Client: The target is a bacterial NIF system FeS cluster assembly NifU C-terminal domain-containing protein: MEEQSEQVQEVLSKLRPFLLRDGGDVELVDVEDGIVRLRLMGACGNCPSSTITLKAGIERALMAEVPGVTEIEQVF

The starting antibody Fv, numbered sequentially along each chain, is: VH: QITLKESGPTLVKPTQTLTLTCTFSGFSLSSSLIDLSWIRQPPGKALEWLALITALDNKHNNPSLKSRLTVTKDTSKNQVVLTMTNMDPVDTATYYCARVDIFIAFDYWGQGTLVTVSS VL: DIQMTQSPSSLSTSVGDRVTITCRASQGIDSSLAWYQQKPGKAPKLLIYEASNLQSGVASRFSGSGSGTDFTFTISSLQPEDVATYFCQQDDIIPYTFGQGTKLEIK

Backbone model:
Amino acid sequence: MEEQSEQVQEVLSKLRPFLLRDGGDVELVDVEDGIVRLRLMGACGNCPSSTITLKAGIERALMAEVPGVTEIEQVF
Amino acid sequence: QITLKESGPTLVKPTQTLTLTCTFSGFSLSSSLIDLSWIRQPPGKALEWLALITALDNKHNNPSLKSRLTVTKDTSKNQVVLTMTNMDPVDTATYYCARVDIFIAFDYWGQGTLVTVSS
Amino acid sequence: DIQMTQSPSSLSTSVGDRVTITCRASQGIDSSLAWYQQKPGKAPKLLIYEASNLQSGVASRFSGSGSGTDFTFTISSLQPEDVATYFCQQDDIIPYTFGQGTKLEIK
Repeated sequence: MEEQSEQVQEVLSKLRPFLLRDGGDVELVDVEDGIVRLRLMGACGNCPSSTITLKAGIERALMAEVPGVTEIEQVF
Repeated sequence: QITLKESGPTLVKPTQTLTLTCTFSGFSLSSSLIDLSWIRQPPGKALEWLALITALDNKHNNPSLKSRLTVTKDTSKNQVVLTMTNMDPVDTATYYCARVDIFIAFDYWGQGTLVTVSS
Repeated sequence: DIQMTQSPSSLSTSVGDRVTITCRASQGIDSSLAWYQQKPGKAPKLLIYEASNLQSGVASRFSGSGSGTDFTFTISSLQPEDVATYFCQQDDIIPYTFGQGTKLEIK
């Protein structure tokens, strides 16, 4: 239970330098039943297409790196 | 300049093991979220994704070939190696190494190497 | 596995014409769809990612749209150098899968 949340946080911490370089950031809200809830932040993150692309990339990374993750949900 | 190049044998006999090496340059794994992947294309047929090794060193194989495939990465040599066991004539294809930016797609591909499996 | 079905399988048309190719996924993939161009004897070249984003260095006559299961690739005005095979690929769920391709020719 805590292990999956720690695995997600580890992946996100490795993604953050890339996101920060492009003016974005991400915050983990929680992990429950394979659903990862995230808050996406940043200067260019107000553009809908940019937000969709960031969410999709983070989702692919988390599903590839963390066993049991099945969905990403954006929290505002 | 980003490049990837496949190397290895071009002719393999049935039952033998294929080992292909992808040598890449022009990008840093530490400054980008880059995965490395192997894809093949039988003559005149669709592309088939084979395997992926992620930026964080997790490995994923196509389930239809899972027990036959091994992928490894050597960052000191800028190489990714594919090993595929028990080759069969149906495995004749052009084999590609490609990189994946997780926010984009397969954005750079090697030129490919044709591997023929015949007795 | 997610099956990707392209239509048409081949297309012959004239320089300057609008070209439309479709791709259907066997289940929803949101916008996780890329389009590639492949010329004979060459590796694929990425044109469109995430359904509608134009890859850097790709001409603006290429575009994509769609989400869910139905996707469209468009060349607004066909040029002679666009003779190639085009195919879609989903990157939502491993194993990643490709369409069979559409061979585009000039009459």

Consultant: All structures and binding outcomes here are computational estimates, and none has been measured.

Client: True or false: VH S32I strengthens binding.

Consultant: True, predicted binding improves greatly. In CDR-H1, Ser32 only grazes target Phe18, whereas isoleucine rests against target Lys14, Leu15, Phe18 and Glu65. It probably fills a largely nonpolar patch that serine leaves open. This mutant becomes the running best.

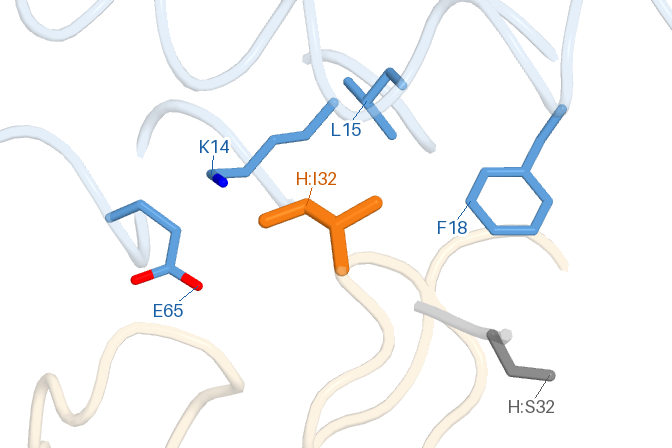
VH S32I near target Lys14, Leu15, Phe18 and Glu65, with the old side chain gray (overlaid on the new pose), the new one orange and target residues blue. Throughout, dashed lines are the polar contacts of just the one model drawn; a bond that most other predictions lack is treated as absent in the text.

Client: Is VL D92K enhancing, neutral or detrimental for affinity?

Consultant: Enhancing, by prediction. Asp92 in CDR-L3 puts a negative charge near target Glu59, and lysine turns that likely repulsion into a salt bridge. The mutation is carried forward.

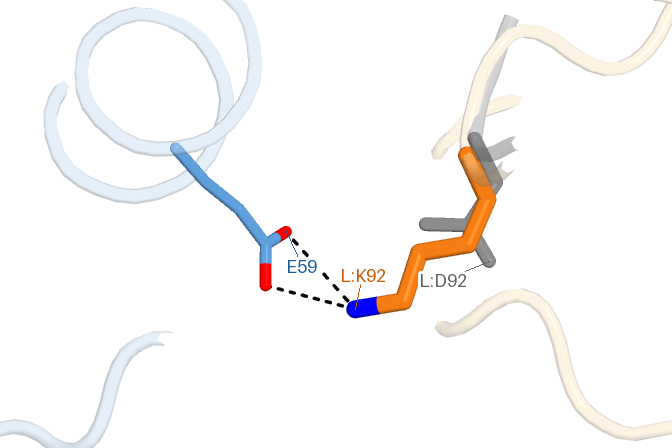
VL D92K beside target Glu59.

Client: Compared with the running best, does VH I102V improve binding?

Consultant: No, modelled binding is on a par. At this CDR-H3 position, both residues touch target Gly57 and hydrogen-bond through their backbone to target Arg60. Valine adds packing against Arg60 and neighboring Ala61 without evident benefit, so isoleucine stays.

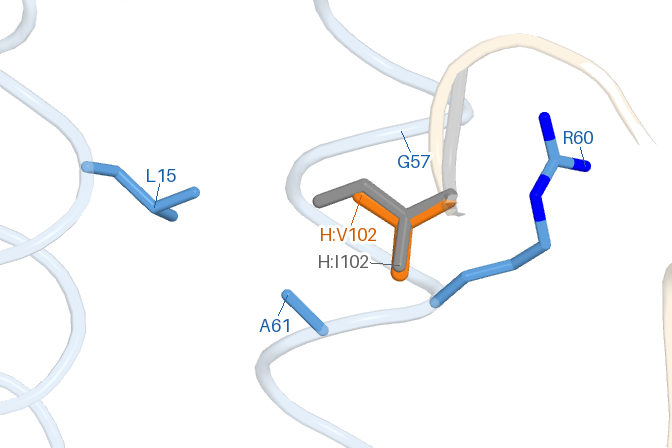
VH I102V with target Leu15, Gly57, Arg60 and Ala61.

Client: True or false: VL K92W strengthens binding.

Consultant: False; predicted binding gets much weaker. Tryptophan hardly reaches target Glu59, so the salt bridge goes, as does a backbone hydrogen bond from VH Ala55 to target Glu65. Bulk seems a poor substitute for positive charge, and lysine stays.

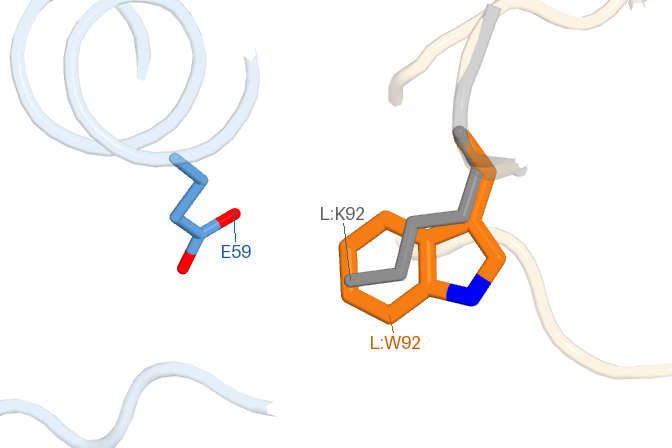
VL K92W beside target Glu59.

Client: How would you classify VH I32W/N58K together with VL E50T?

Consultant: Detrimental in the model, so none is kept. VH Trp32 gains a hydrogen bond to the backbone of target Lys14 but loses contact with target Glu65. In CDR-H2, Lys58 still touches that glutamate but lacks asparagine's hydrogen bonds to it. In CDR-L2, Thr50 gives up the salt bridge to target Arg60. The lost polar bonds may matter, but no single mutation can be blamed.

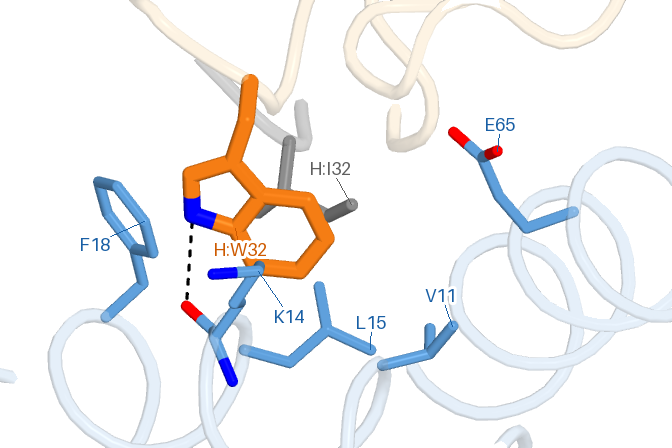
VH I32W with target Val11, Lys14, Leu15, Phe18 and Glu65.

Client: Does VH L33V/D35L/I102V bind better than the running best?

Consultant: Yes, predicted binding improves, and all three are carried forward. In CDR-H1, Val33 keeps leucine's contact with target Phe18, while Leu35 removes a negative charge near target Glu65 and settles against target Ala64. VH Val102 again adds packing with target Arg60 and Ala61. Since I102V alone looks neutral, relief of repulsion at VH position 35 is a plausible explanation, though no mutant isolates it.

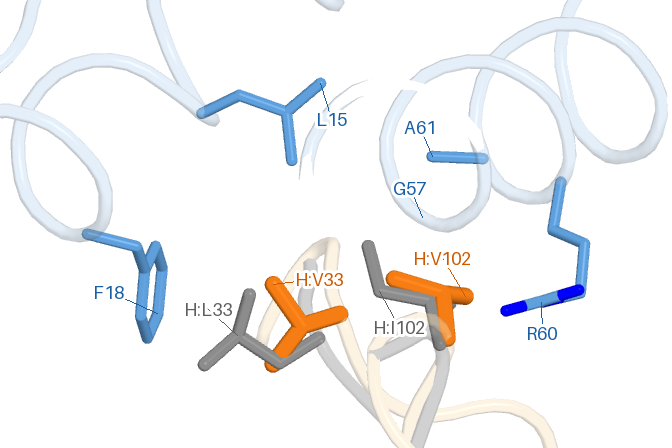
VH L33V/I102V with target Leu15, Phe18, Gly57, Arg60 and Ala61.

Client: True or false: VH S31T strengthens binding.

Consultant: False; computed binding is essentially unchanged. Threonine in CDR-H1 leans on target Phe18, which serine only brushes, but the added contact appears to count for little. Serine stays.

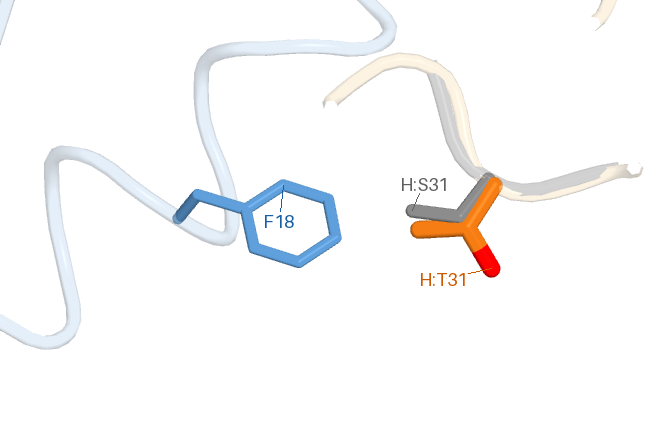
VH S31T beside target Phe18.

Client: Is VH F103V enhancing, neutral or detrimental?

Consultant: Detrimental to predicted affinity. Phe103 in CDR-H3 lies against Leu15, Leu54 and Gly57 on the target's helices, while valine merely skims target Thr53, Gly57 and Arg60. It is probably too short to span that hydrophobic surface, so the ring is retained.

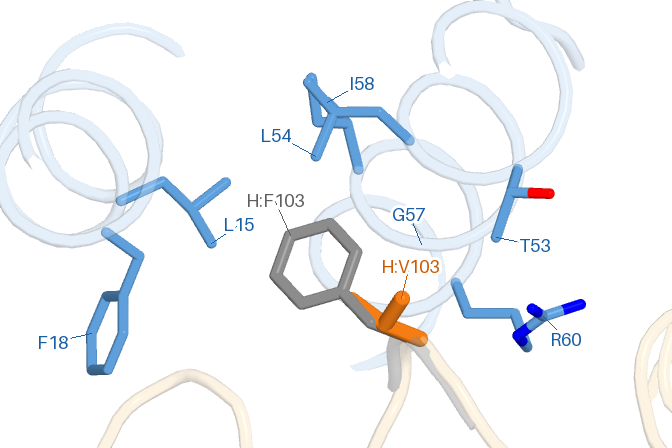
VH F103V with target Leu15, Phe18, Thr53, Leu54, Gly57, Ile58 and Arg60.

Client: Does VH L56M improve on the running best?

Consultant: No, expected binding is about level. Methionine in CDR-H2 preserves leucine's packing with target Lys14 and Glu65, and its backbone hydrogen bond to the latter. It also reaches target Glu10, to no apparent advantage. Leucine stays.

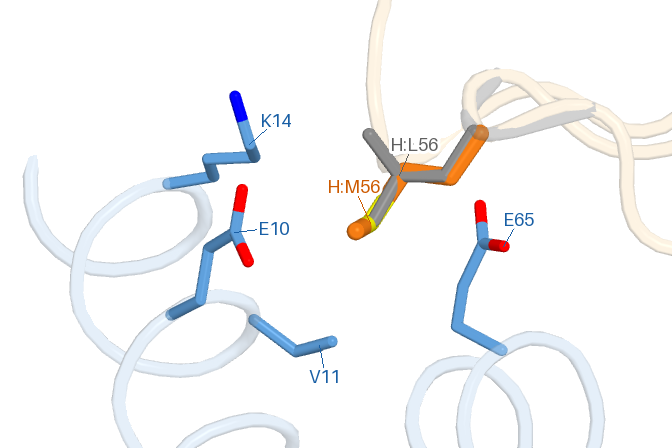
VH L56M with target Glu10, Val11, Lys14 and Glu65.

Client: True or false: VH T54I strengthens binding.

Consultant: False; modelled binding falls sharply. Thr54 in CDR-H2 sits against target Ala64 and Glu65 and hydrogen-bonds to the glutamate. Isoleucine keeps the packing but has no hydroxyl for that bond. VH Asn58 also loses packing and a hydrogen bond with target Glu65, and VH Leu35 leaves target Ala64, suggesting that a whole network is disturbed. Threonine stays.

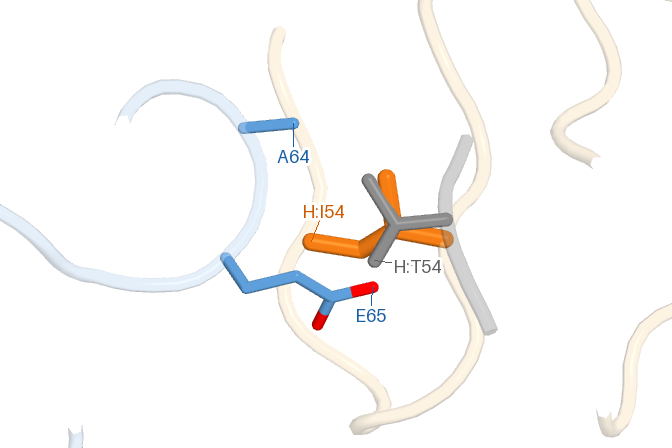
VH T54I with target Ala64 and Glu65.

Client: How would you classify VL E50D?

Consultant: Neutral, by prediction. The shorter aspartate still forms the salt bridge with target Arg60, so charge seems to matter more than reach. The running best keeps glutamate.

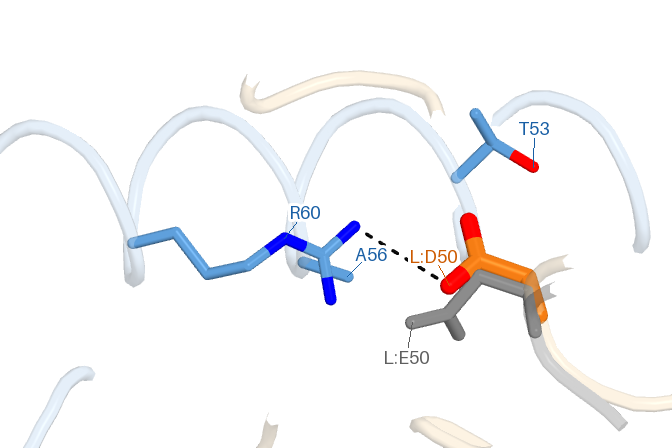
VL E50D with target Thr53, Ala56 and Arg60.

Client: Against the running best, does VH S31M improve binding?

Consultant: No, predicted binding is comparable. Like threonine, methionine makes fuller contact with target Phe18 than serine does, again without benefit. The position appears tolerant, and serine remains.

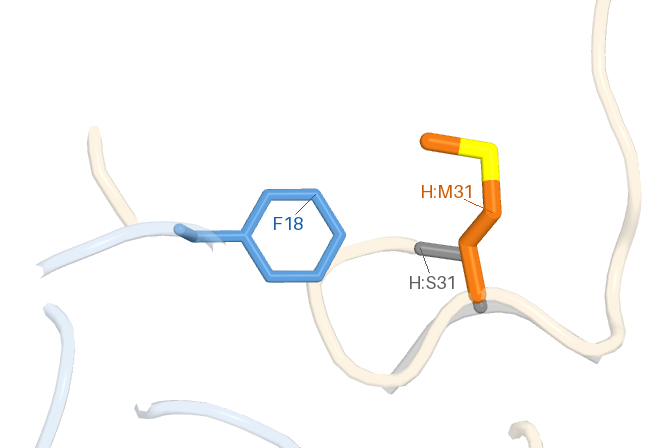
VH S31M beside target Phe18.

Client: True or false: VH I32L strengthens binding.

Consultant: False; computed binding weakens. Leucine holds on to target Val11, Lys14 and Glu65 but loses target Leu15, as does VH Phe103. The backbone hydrogen bonds from VH Ala55 and Leu56 to target Glu65 also disappear. The two side chains are the same size, so isoleucine's branching probably fits better, and it stays.

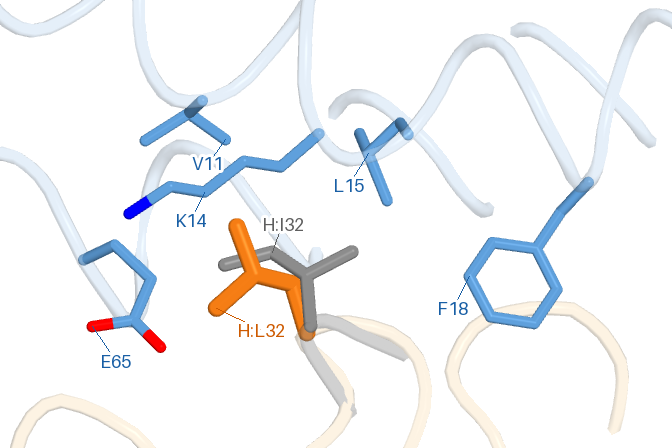
VH I32L with target Val11, Lys14, Leu15, Phe18 and Glu65.

Client: Is VH V102L enhancing, neutral or detrimental?

Consultant: Detrimental in the model. Leucine keeps the contacts with target Arg60 and Ala61 but loses target Gly57, and VH Leu35 comes away from target Ala64. Valine and isoleucine fare alike here and both branch at the beta carbon, which may suit this stretch of helix. Valine stays.

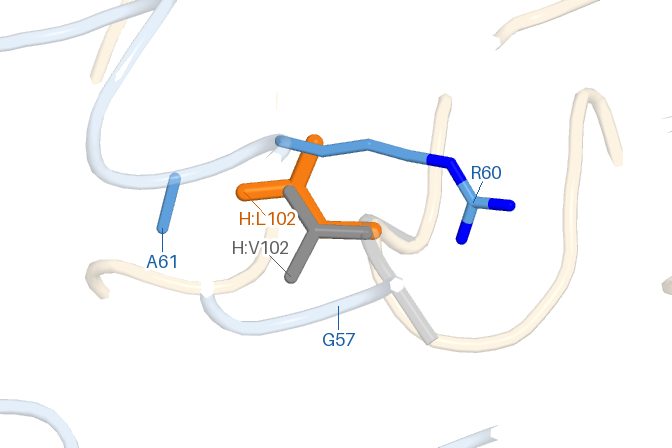
VH V102L with target Gly57, Arg60 and Ala61.

Client: Does VH T54N bind better than the running best?

Consultant: No, predicted binding declines steeply. Asparagine still hydrogen-bonds to target Glu65 and adds a bond to the backbone of target Ala64. However, both it and VH Leu35 lack the earlier packing against that alanine, and VH Ala55 and Leu56 lose their backbone bonds to the glutamate. Taken with T54I, this suggests the site needs threonine's compact shape as well as its hydroxyl. Threonine is retained.

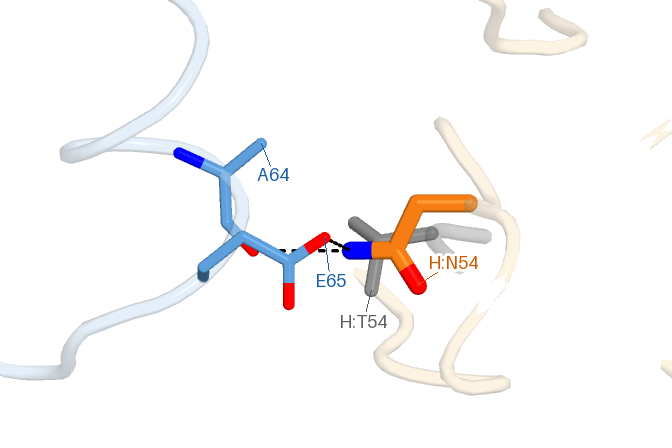
VH T54N with target Ala64 and Glu65.

Client: True or false: VL S32G strengthens binding.

Consultant: False; expected binding is much the same. Ser32 in CDR-L1 hydrogen-bonds to target Arg60, while glycine makes no consistent contact. The bond may be dispensable because VL Glu50 and Asp91 already pair with that arginine. Serine stays.

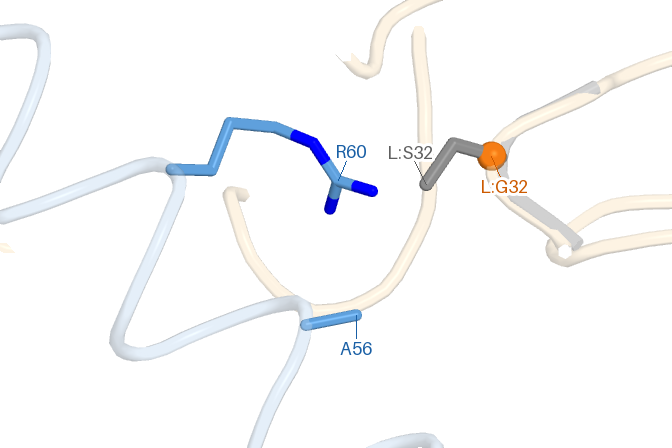
VL S32G with target Ala56 and Arg60.

Client: How would you classify VH H60D?

Consultant: Detrimental to modelled affinity. His60 in CDR-H2 rests on target Ala64 and hydrogen-bonds to its backbone, whereas aspartate scarcely meets target Met63 and Ala64. It probably lacks the reach and the hydrogen-bond donor to stand in for histidine, which stays.

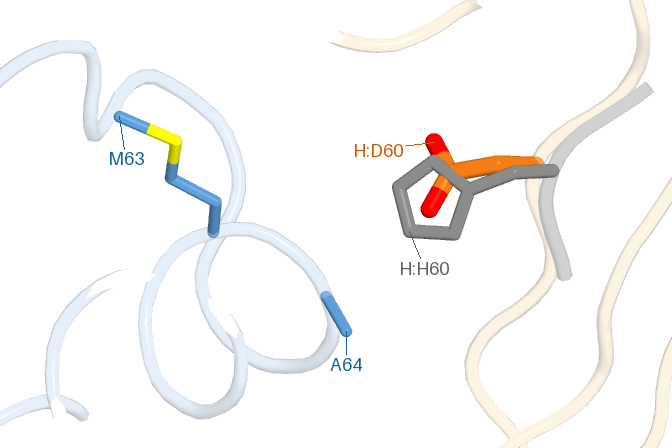
VH H60D with target Met63 and Ala64.

Client: Which design ranks highest overall?

Consultant: The one carrying VH S32I/L33V/D35L/I102V and VL D92K. It is predicted to bind far better than the start, with a confidently modelled interface: VH: QITLKESGPTLVKPTQTLTLTCTFSGFSLSSIVILLSWIRQPPGKALEWLALITALDNKHNNPSLKSRLTVTKDTSKNQVVLTMTNMDPVDTATYYCARVDVFIAFDYWGQGTLVTVSS VL: DIQMTQSPSSLSTSVGDRVTITCRASQGIDSSLAWYQQKPGKAPKLLIYEASNLQSGVASRFSGSGSGTDFTFTISSLQPEDVATYFCQQDKIIPYTFGQGTKLEIK

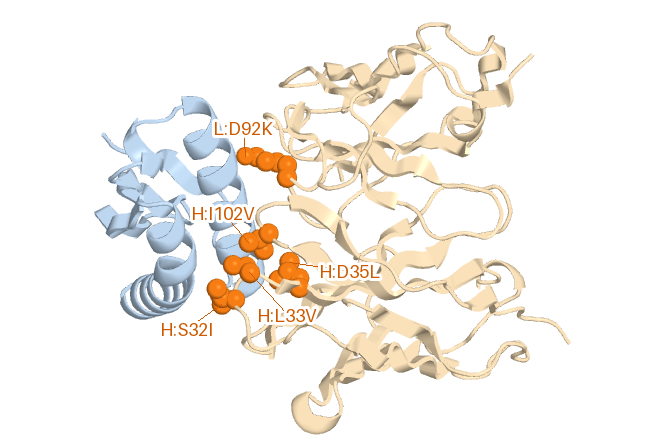
The whole final complex, with the target pale blue, the binder pale orange and side chains that differ from the start as orange spheres.

Client: What does this target want from a binder?

Consultant: The predictions favor well-fitted hydrophobic side chains against its helices: isoleucine at VH 32 by target Leu15, a large ring at VH 103 across target Leu15 and Leu54, and valine or isoleucine at VH 102 over target Gly57. Around target Ala64 and Glu65, they favor a hydrogen-bond network from VH Thr54, Asn58, His60 and the CDR-H2 backbone, with the threonine especially sensitive. VH Leu35 fits alongside, though it and VH Asn58 are varied only in combinations. They also favor complementary charges, with VL Lys92 facing target Glu59 and acidic residues at VL 50 and 91 around target Arg60, although VL 91 is never varied.

They disfavor aspartate or tryptophan at VL 92, leucine at VH 32 or 102, isoleucine or asparagine at VH 54, aspartate at VH 60 and a small side chain like valine at VH 103. Extra contact at VH 31 or 56 brings no predicted gain.